# Reading the interface of a minibinder for a DUF4276 family protein

The target is a DUF4276 family protein from Nannocystis, or possibly one domain of it: MSELAVLFEDDAHESMLRQLLRRVYGLTPPRVRYRRCVDCNGVEKAVREEVQYLRSKNFQKDRALLVVIDADRFGVEGRKRRFDQLLEAAGLSGRQDGERIAYVVPRLEAENWYVHFCCPERRPVSEEQDFKGDTDWRRLEANLGAAARELARAWPRATKEELPSIRDARLELKRVM

The starting binder has 74 residues: DEEEKRALYRYLKKQFGGEALESIRAILDALLEEIQAMDEEDAEYLRELYNAVSLVYNYLVYMEDLAEDEEENV

In silico complex, binder last:
Amino acid sequence: MSELAVLFEDDAHESMLRQLLRRVYGLTPPRVRYRRCVDCNGVEKAVREEVQYLRSKNFQKDRALLVVIDADRFGVEGRKRRFDQLLEAAGLSGRQDGERIAYVVPRLEAENWYVHFCCPERRPVSEEQDFKGDTDWRRLEANLGAAARELARAWPRATKEELPSIRDARLELKRVM
Amino acid sequence: DEEEKRALYRYLKKQFGGEALESIRAILDALLEEIQAMDEEDAEYLRELYNAVSLVYNYLVYMEDLAEDEEENV
């Protein structure tokens, strides 16, 4: 793989991805390109652009795309379907089997993953819980770099209480790793 | 060559470490906002600039991460 493009929308995603991809998957500059988007709509626009780039015959070899977006109300599978629908609406094929395109979708949001990995005493962590105002999340958010490092250290060891969205993300990441 | 790359990394770390990192991030955020407001065809130059600045930012973040790893070793 010559280049992985990584799309995300916020600081929690960015900190997690920078630590996870480096520490667990050995991806360092310039083999990884981080593209922060303003919001969820920005990610959807960028996915179209990056898929066109990935499928270009001049640049097709050894490219991969990692898209990170919170599930919110759509659920993990709903978000994946939405990306394929957006591609098709733009006249592009949806993601094909064997394509190096991963959709990583924290449920409800990345905060659930941070609390799961960094606060083992809180397991099992609900995928239906909003962490707005949560004391543990406020502590982690105050130093996302450290929290993301701890998440990356814990990532290789699956637990009995592993969130379904994390399990799905491990499978998705195999597409680009 | 390899020695030139190492000298560049040492120079960037010295010049852009923690002191400049916030400023480079602000430039990236501003570029992102401008790119999002433009038609795709019109934004091509700014996307290339974003990618170049992002590469510098990526190396600086990576260098700081390595320094933090060294401080954590016992």

The target site combines an arginine-rich helix (R18, R22, R23), a loop (T28 to P30), a strand and the loop after it (V32 to D39), another helix (K45, R48, E49) and R149. The binder faces it with helices 2 and 3.

All structures and outcomes here are computed predictions, untested by experiment. Each variant changes binder residues in the best design so far, called the incumbent, and is compared with it.

## I35Q+Y62N

Problem: True or false: I35Q+Y62N is predicted to bind less tightly than the incumbent.

Solution: True, far less tightly, and the variant cannot be placed reliably. In the incumbent, Y62 on helix 3 lies against target R22, T28 and P29, while I35 on helix 2 has no stable partner. Losing the broad aromatic ring is a plausible cause, though neither change is isolated. Both are dropped.

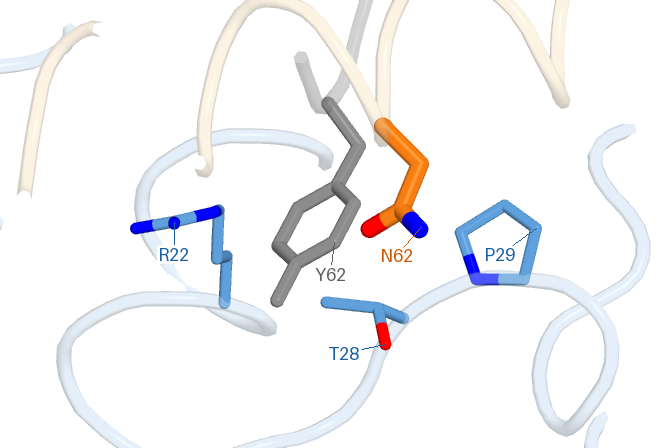
Y62N near target R22, T28 and P29, with the old side chain gray, the new one orange and target residues blue. Only one of the repeated predictions is pictured each time, with dashes for its possible hydrogen bonds; only those that persist from model to model count as bonds in the text.

## V61A

Problem: Is predicted binding lost with V61A?

Solution: Yes, it declines, and no dependable pose emerges. V61 on helix 3 only grazes target R18, which explains little, although valine's extra bulk may support nearby packing. V61 stays.

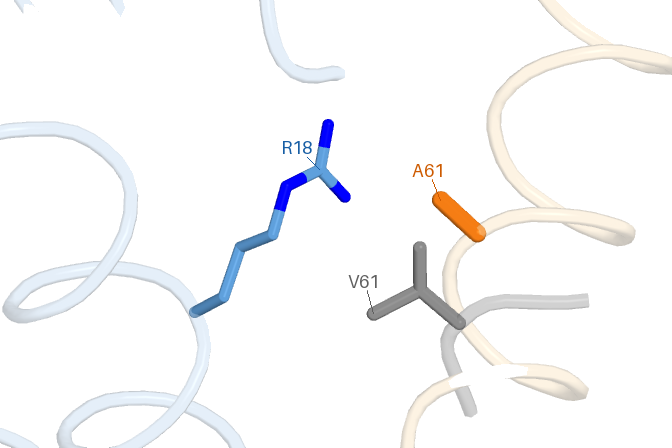
V61A beside target R18.

## E40R+L66Y+E68A

Problem: Tag the predicted binding of E40R+L66Y+E68A: better, worse or tie.

Solution: Far worse, with the binder's placement uncertain. On the incumbent's helix 3, E40 and E68 form salt bridges with target R48 and R149 respectively, and L66 brushes target R22. Removing acids opposite arginines probably hurts, but the bulky tyrosine may contribute. The incumbent stands.

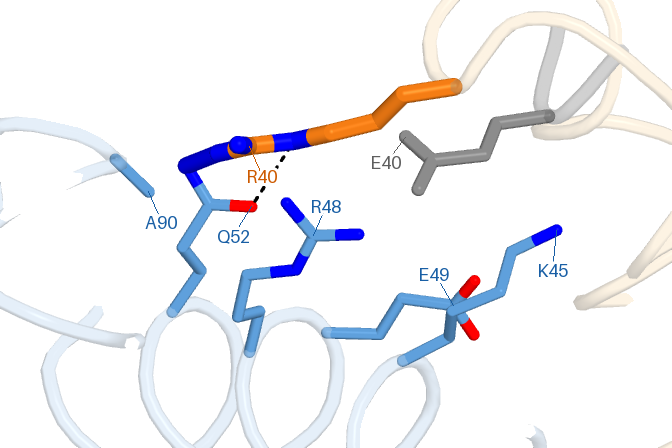
E40R with target K45, R48, E49, Q52 and A90.

## K5Y

Problem: Label K5Y as gain, loss or neutral for predicted binding.

Solution: Gain, so it becomes the incumbent. The contacts do not explain why: neither side chain at this helix 1 position steadily touches the target, and binder Y50 loses its hydrogen bond to the backbone of target R36.

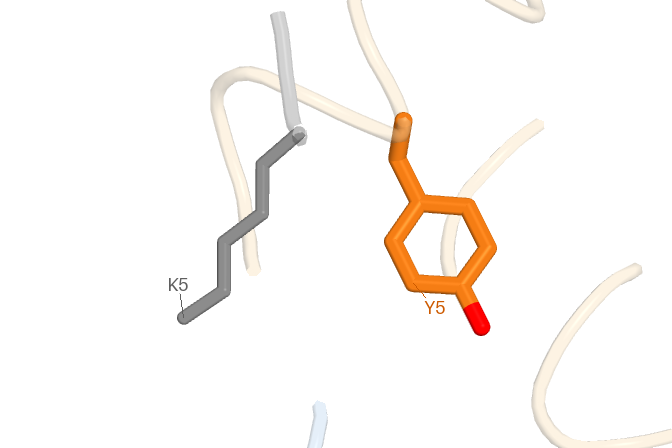
K5Y, with the old binder laid onto the new pose and no target residue close enough to draw.

## L32M+R47K

Problem: Does L32M+R47K improve predicted recognition of the target?

Solution: Yes, greatly, and both changes are kept. On helix 2, L32 rests against target R36, C37 and V38, whereas M32 meets target R35 and C37. Binder E33 now touches target V38, and binder Q36 gains hydrogen bonds to target D39 and the V38 backbone. On helix 3, K47 preserves the salt bridge to target E49. Flexible methionine may help helix 2 settle, but the credit cannot be divided.

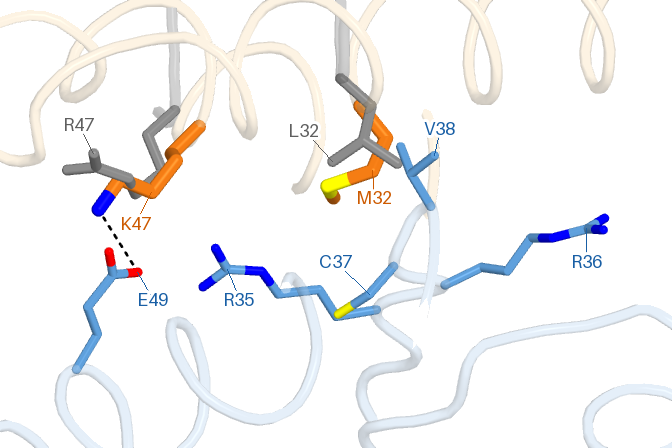
L32M+R47K with target R35, R36, C37, V38 and E49.

## R10K

Problem: In what direction, if any, does R10K move predicted binding?

Solution: It stays about level. This helix 1 change conserves the charge, and neither residue has a lasting target contact. It is not adopted.

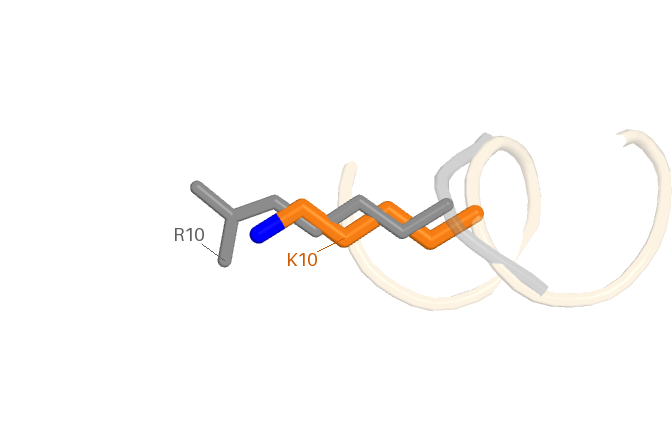
R10K, with no target residue close enough to draw.

## E40D

Problem: True or false: E40D is expected to bind less tightly than the incumbent.

Solution: False; expected binding is roughly equal. The shorter acid on helix 3 pairs with target K45 instead of R48 and remains near the like charge of target E49. One salt bridge seems to substitute for the other. The incumbent keeps E40.

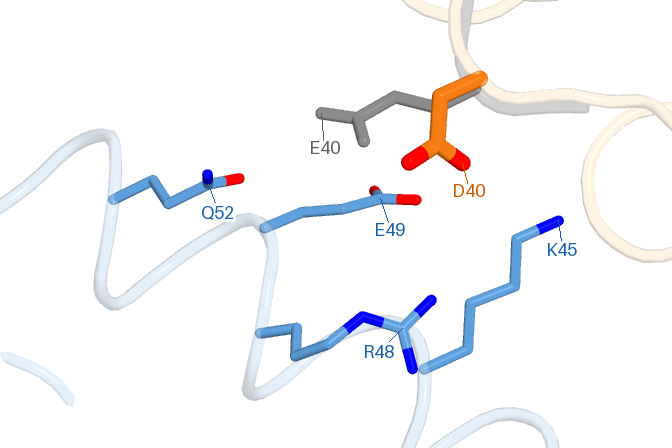
E40D with target K45, R48, E49 and Q52.

## R25Y+Y62R

Problem: Is modelled binding lost with R25Y+Y62R?

Solution: Yes, it falls sharply, leaving no trustworthy pose. R25 on helix 2 forms salt bridges with target D11 and E14, which neutral tyrosine cannot reproduce. Y62R replaces the ring lying on target R22, T28 and P29 with a charge that R22 could repel. Either change could be responsible, and both are discarded.

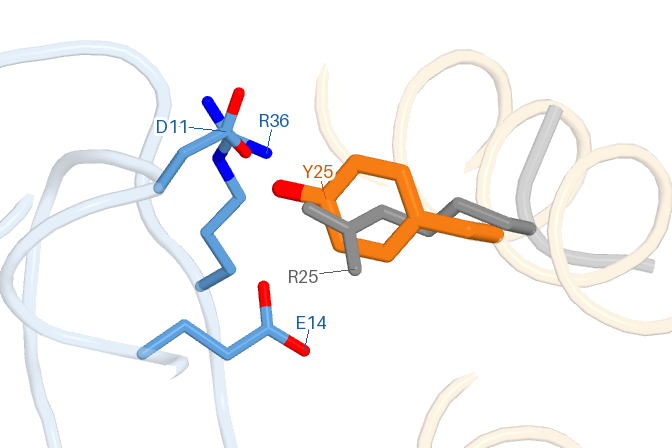
R25Y, laid onto the earlier design's pose, with target D11, E14 and R36.

## R25N+E68D

Problem: Tag the computed binding of R25N+E68D: better, worse or tie.

Solution: Far worse, so the incumbent remains. N25 gives up the salt bridges to target D11 and E14, and D68 scarcely reaches target R149, suggesting that length matters alongside charge. The binder also shifts, gaining contacts along helix 3 while helix 2 loses contacts with target C37 and V38.

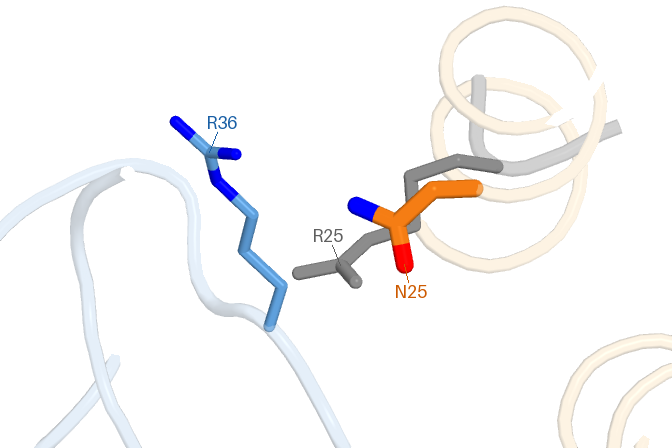
R25N near target R36, with the old binder laid onto the new pose.

## K47R+N58D+V74A

Problem: Label K47R+N58D+V74A as gain, loss or neutral for predicted binding.

Solution: Gain, and all three changes carry forward. On helix 3, N58 hydrogen-bonds to target R18. D58 instead forms salt bridges with target R18 and R33, nestles against target P29 and Y34, and hydrogen-bonds to the latter's backbone. R47 retains the pairing with target E49, and the binder's terminal position 74 has no steady contact either way. An acid between two arginines is the likeliest explanation, though it is not tested alone.

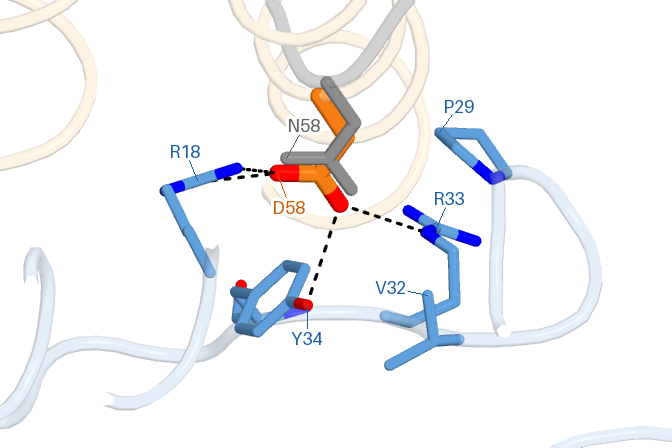
N58D with target R18, P29, V32, R33 and Y34.

## L66H+D69R

Problem: Does L66H+D69R improve modelled recognition of the target?

Solution: No, it worsens, and the variant is set aside. On helix 3, H66 gains a hydrogen bond to target R22, but D69R replaces salt bridges to target R22 and R23 with a positive charge beside both. That reversal probably outweighs the new bond.

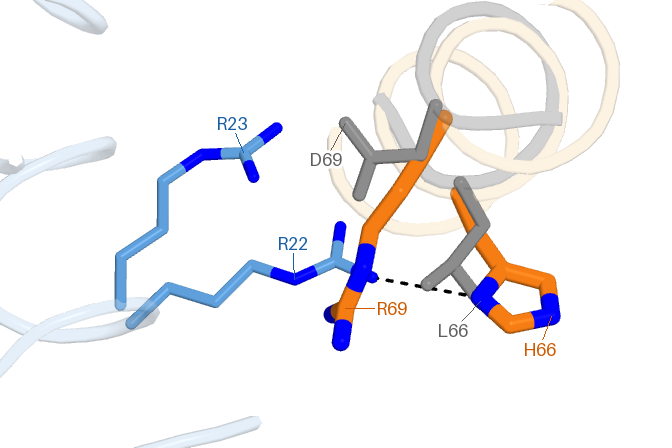
L66H+D69R with target R22 and R23.

## R25L+E33D+Y50W

Problem: In what direction, if any, does R25L+E33D+Y50W move predicted binding?

Solution: Steeply downward. L25 loses the salt bridge to target E14, and D33 the contact with target V38. Y50, which in this incumbent again hydrogen-bonds to the backbone of target R36, becomes a tryptophan leaning on target R35. Binder M32 and Q36 lose contacts too, suggesting that helix 2 loosens. None of the changes is kept.

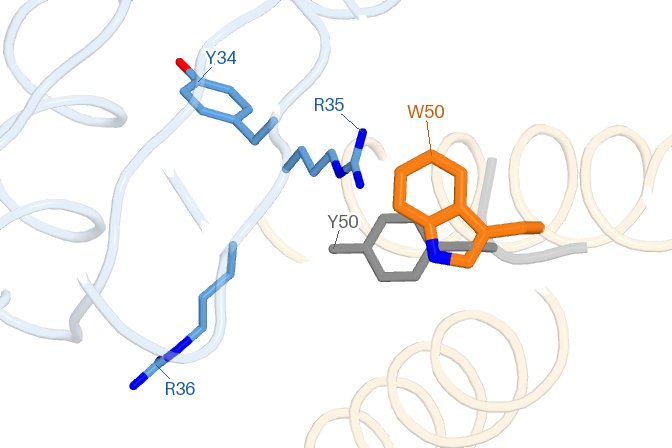
Y50W with target Y34, R35 and R36.

## R47E

Problem: True or false: R47E is predicted to bind less tightly than the incumbent.

Solution: False; the prediction is about the same. Binder position 47 lies between opposite charges: arginine pairs with target E49, while glutamate pairs with target R35 and sits near E49's like charge. Finding a partner either way may explain the tie. R47 stays.

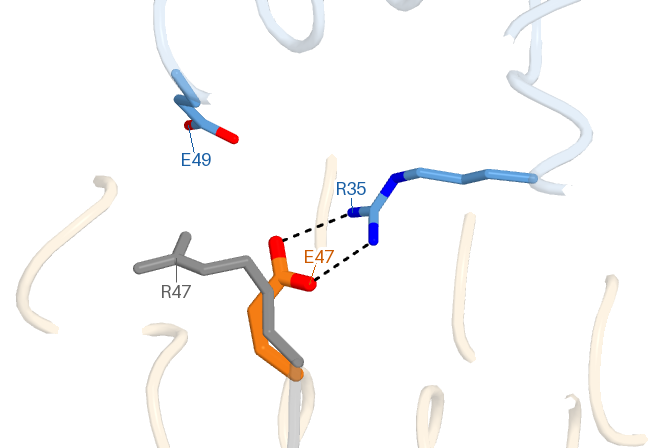
R47E with target R35 and E49.

## I35P+E40R

Problem: Is computed binding lost with I35P+E40R?

Solution: Yes, by a wide margin, so the incumbent holds. R40 loses the salt bridge to target R48, and P35 loses a glancing contact with target K45. Proline may also distort helix 2, where binder E33 and Q36 lose contacts with target V38. The two effects cannot be separated.

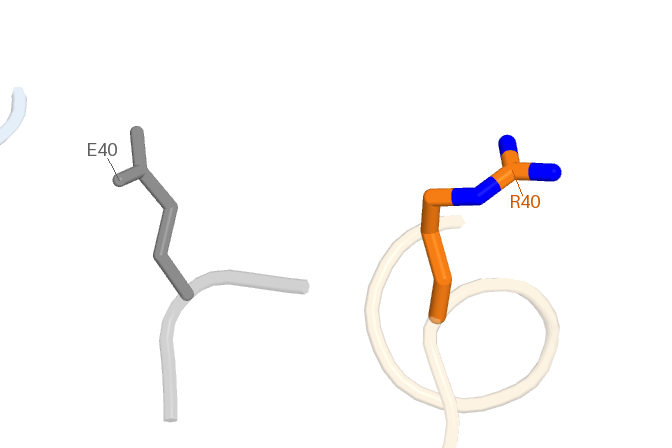
E40R, with the old binder laid onto the new pose and no target residue close enough to draw.

## S54T+D69N

Problem: Tag the expected binding of S54T+D69N: better, worse or tie.

Solution: Far worse, and neither helix 3 change is retained. Neutral N69 offers a hydrogen bond to target R23 in place of salt bridges to target R22 and R23. T54 trades its hydrogen bond with target R33 for packing there and a bond to the backbone of target Y34. Binder N51, L55 and D58 also lose interactions with target R33, so both changes may contribute.

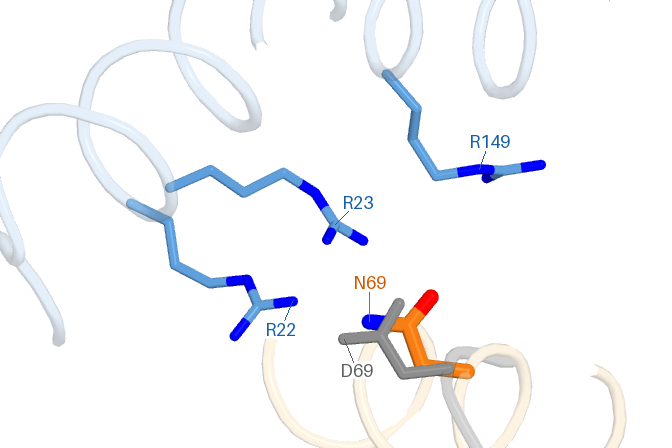
D69N with target R22, R23 and R149.

## The resulting design

The best design carries K5Y+L32M+N58D+V74A, with position 47 back at arginine, and is predicted to bind far better than the start, with a confidently modelled interface.

Its sequence is: DEEEYRALYRYLKKQFGGEALESIRAILDALMEEIQAMDEEDAEYLRELYNAVSLVYDYLVYMEDLAEDEEENA

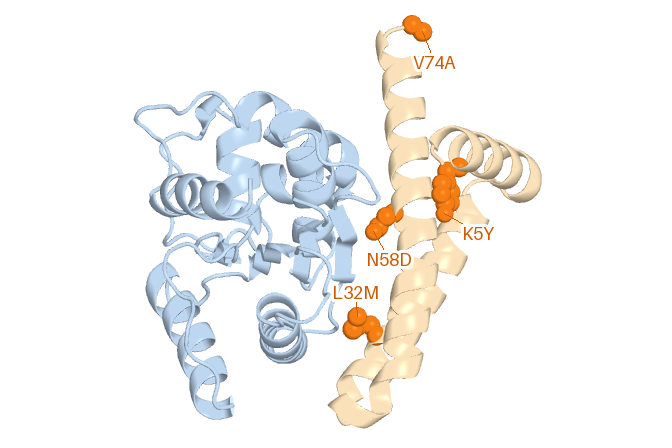
The final complex, with the target pale blue, the binder pale orange and side chains that differ from the start as orange spheres.

## What this target wants from a binder

The predictions favor acids along binder helix 3 facing target arginines: D58 at R18 and R33, D69 at R22 and R23, E68 at R149, and E40 at R48. Aspartate serves about equally at binder position 40, and position 47 accepts either charge.

They also favor an aromatic binder Y62 over target R22, T28 and P29, and valine over alanine at binder position 61. Binder Y50 and S54 supply hydrogen bonds to the target strand. On helix 2, the preferred arrangement has positive R25 at target E14, with flexible M32 and polar E33 and Q36 along target C37 to D39. Binder Y5 helps for no evident reason.

Most unfavorable changes come in combinations, so the cautions are inferences. The predictions argue against positive charge at binder positions 40 and 69, neutralizing D69, shortening E68, replacing R25 or Y62, and putting proline in helix 2.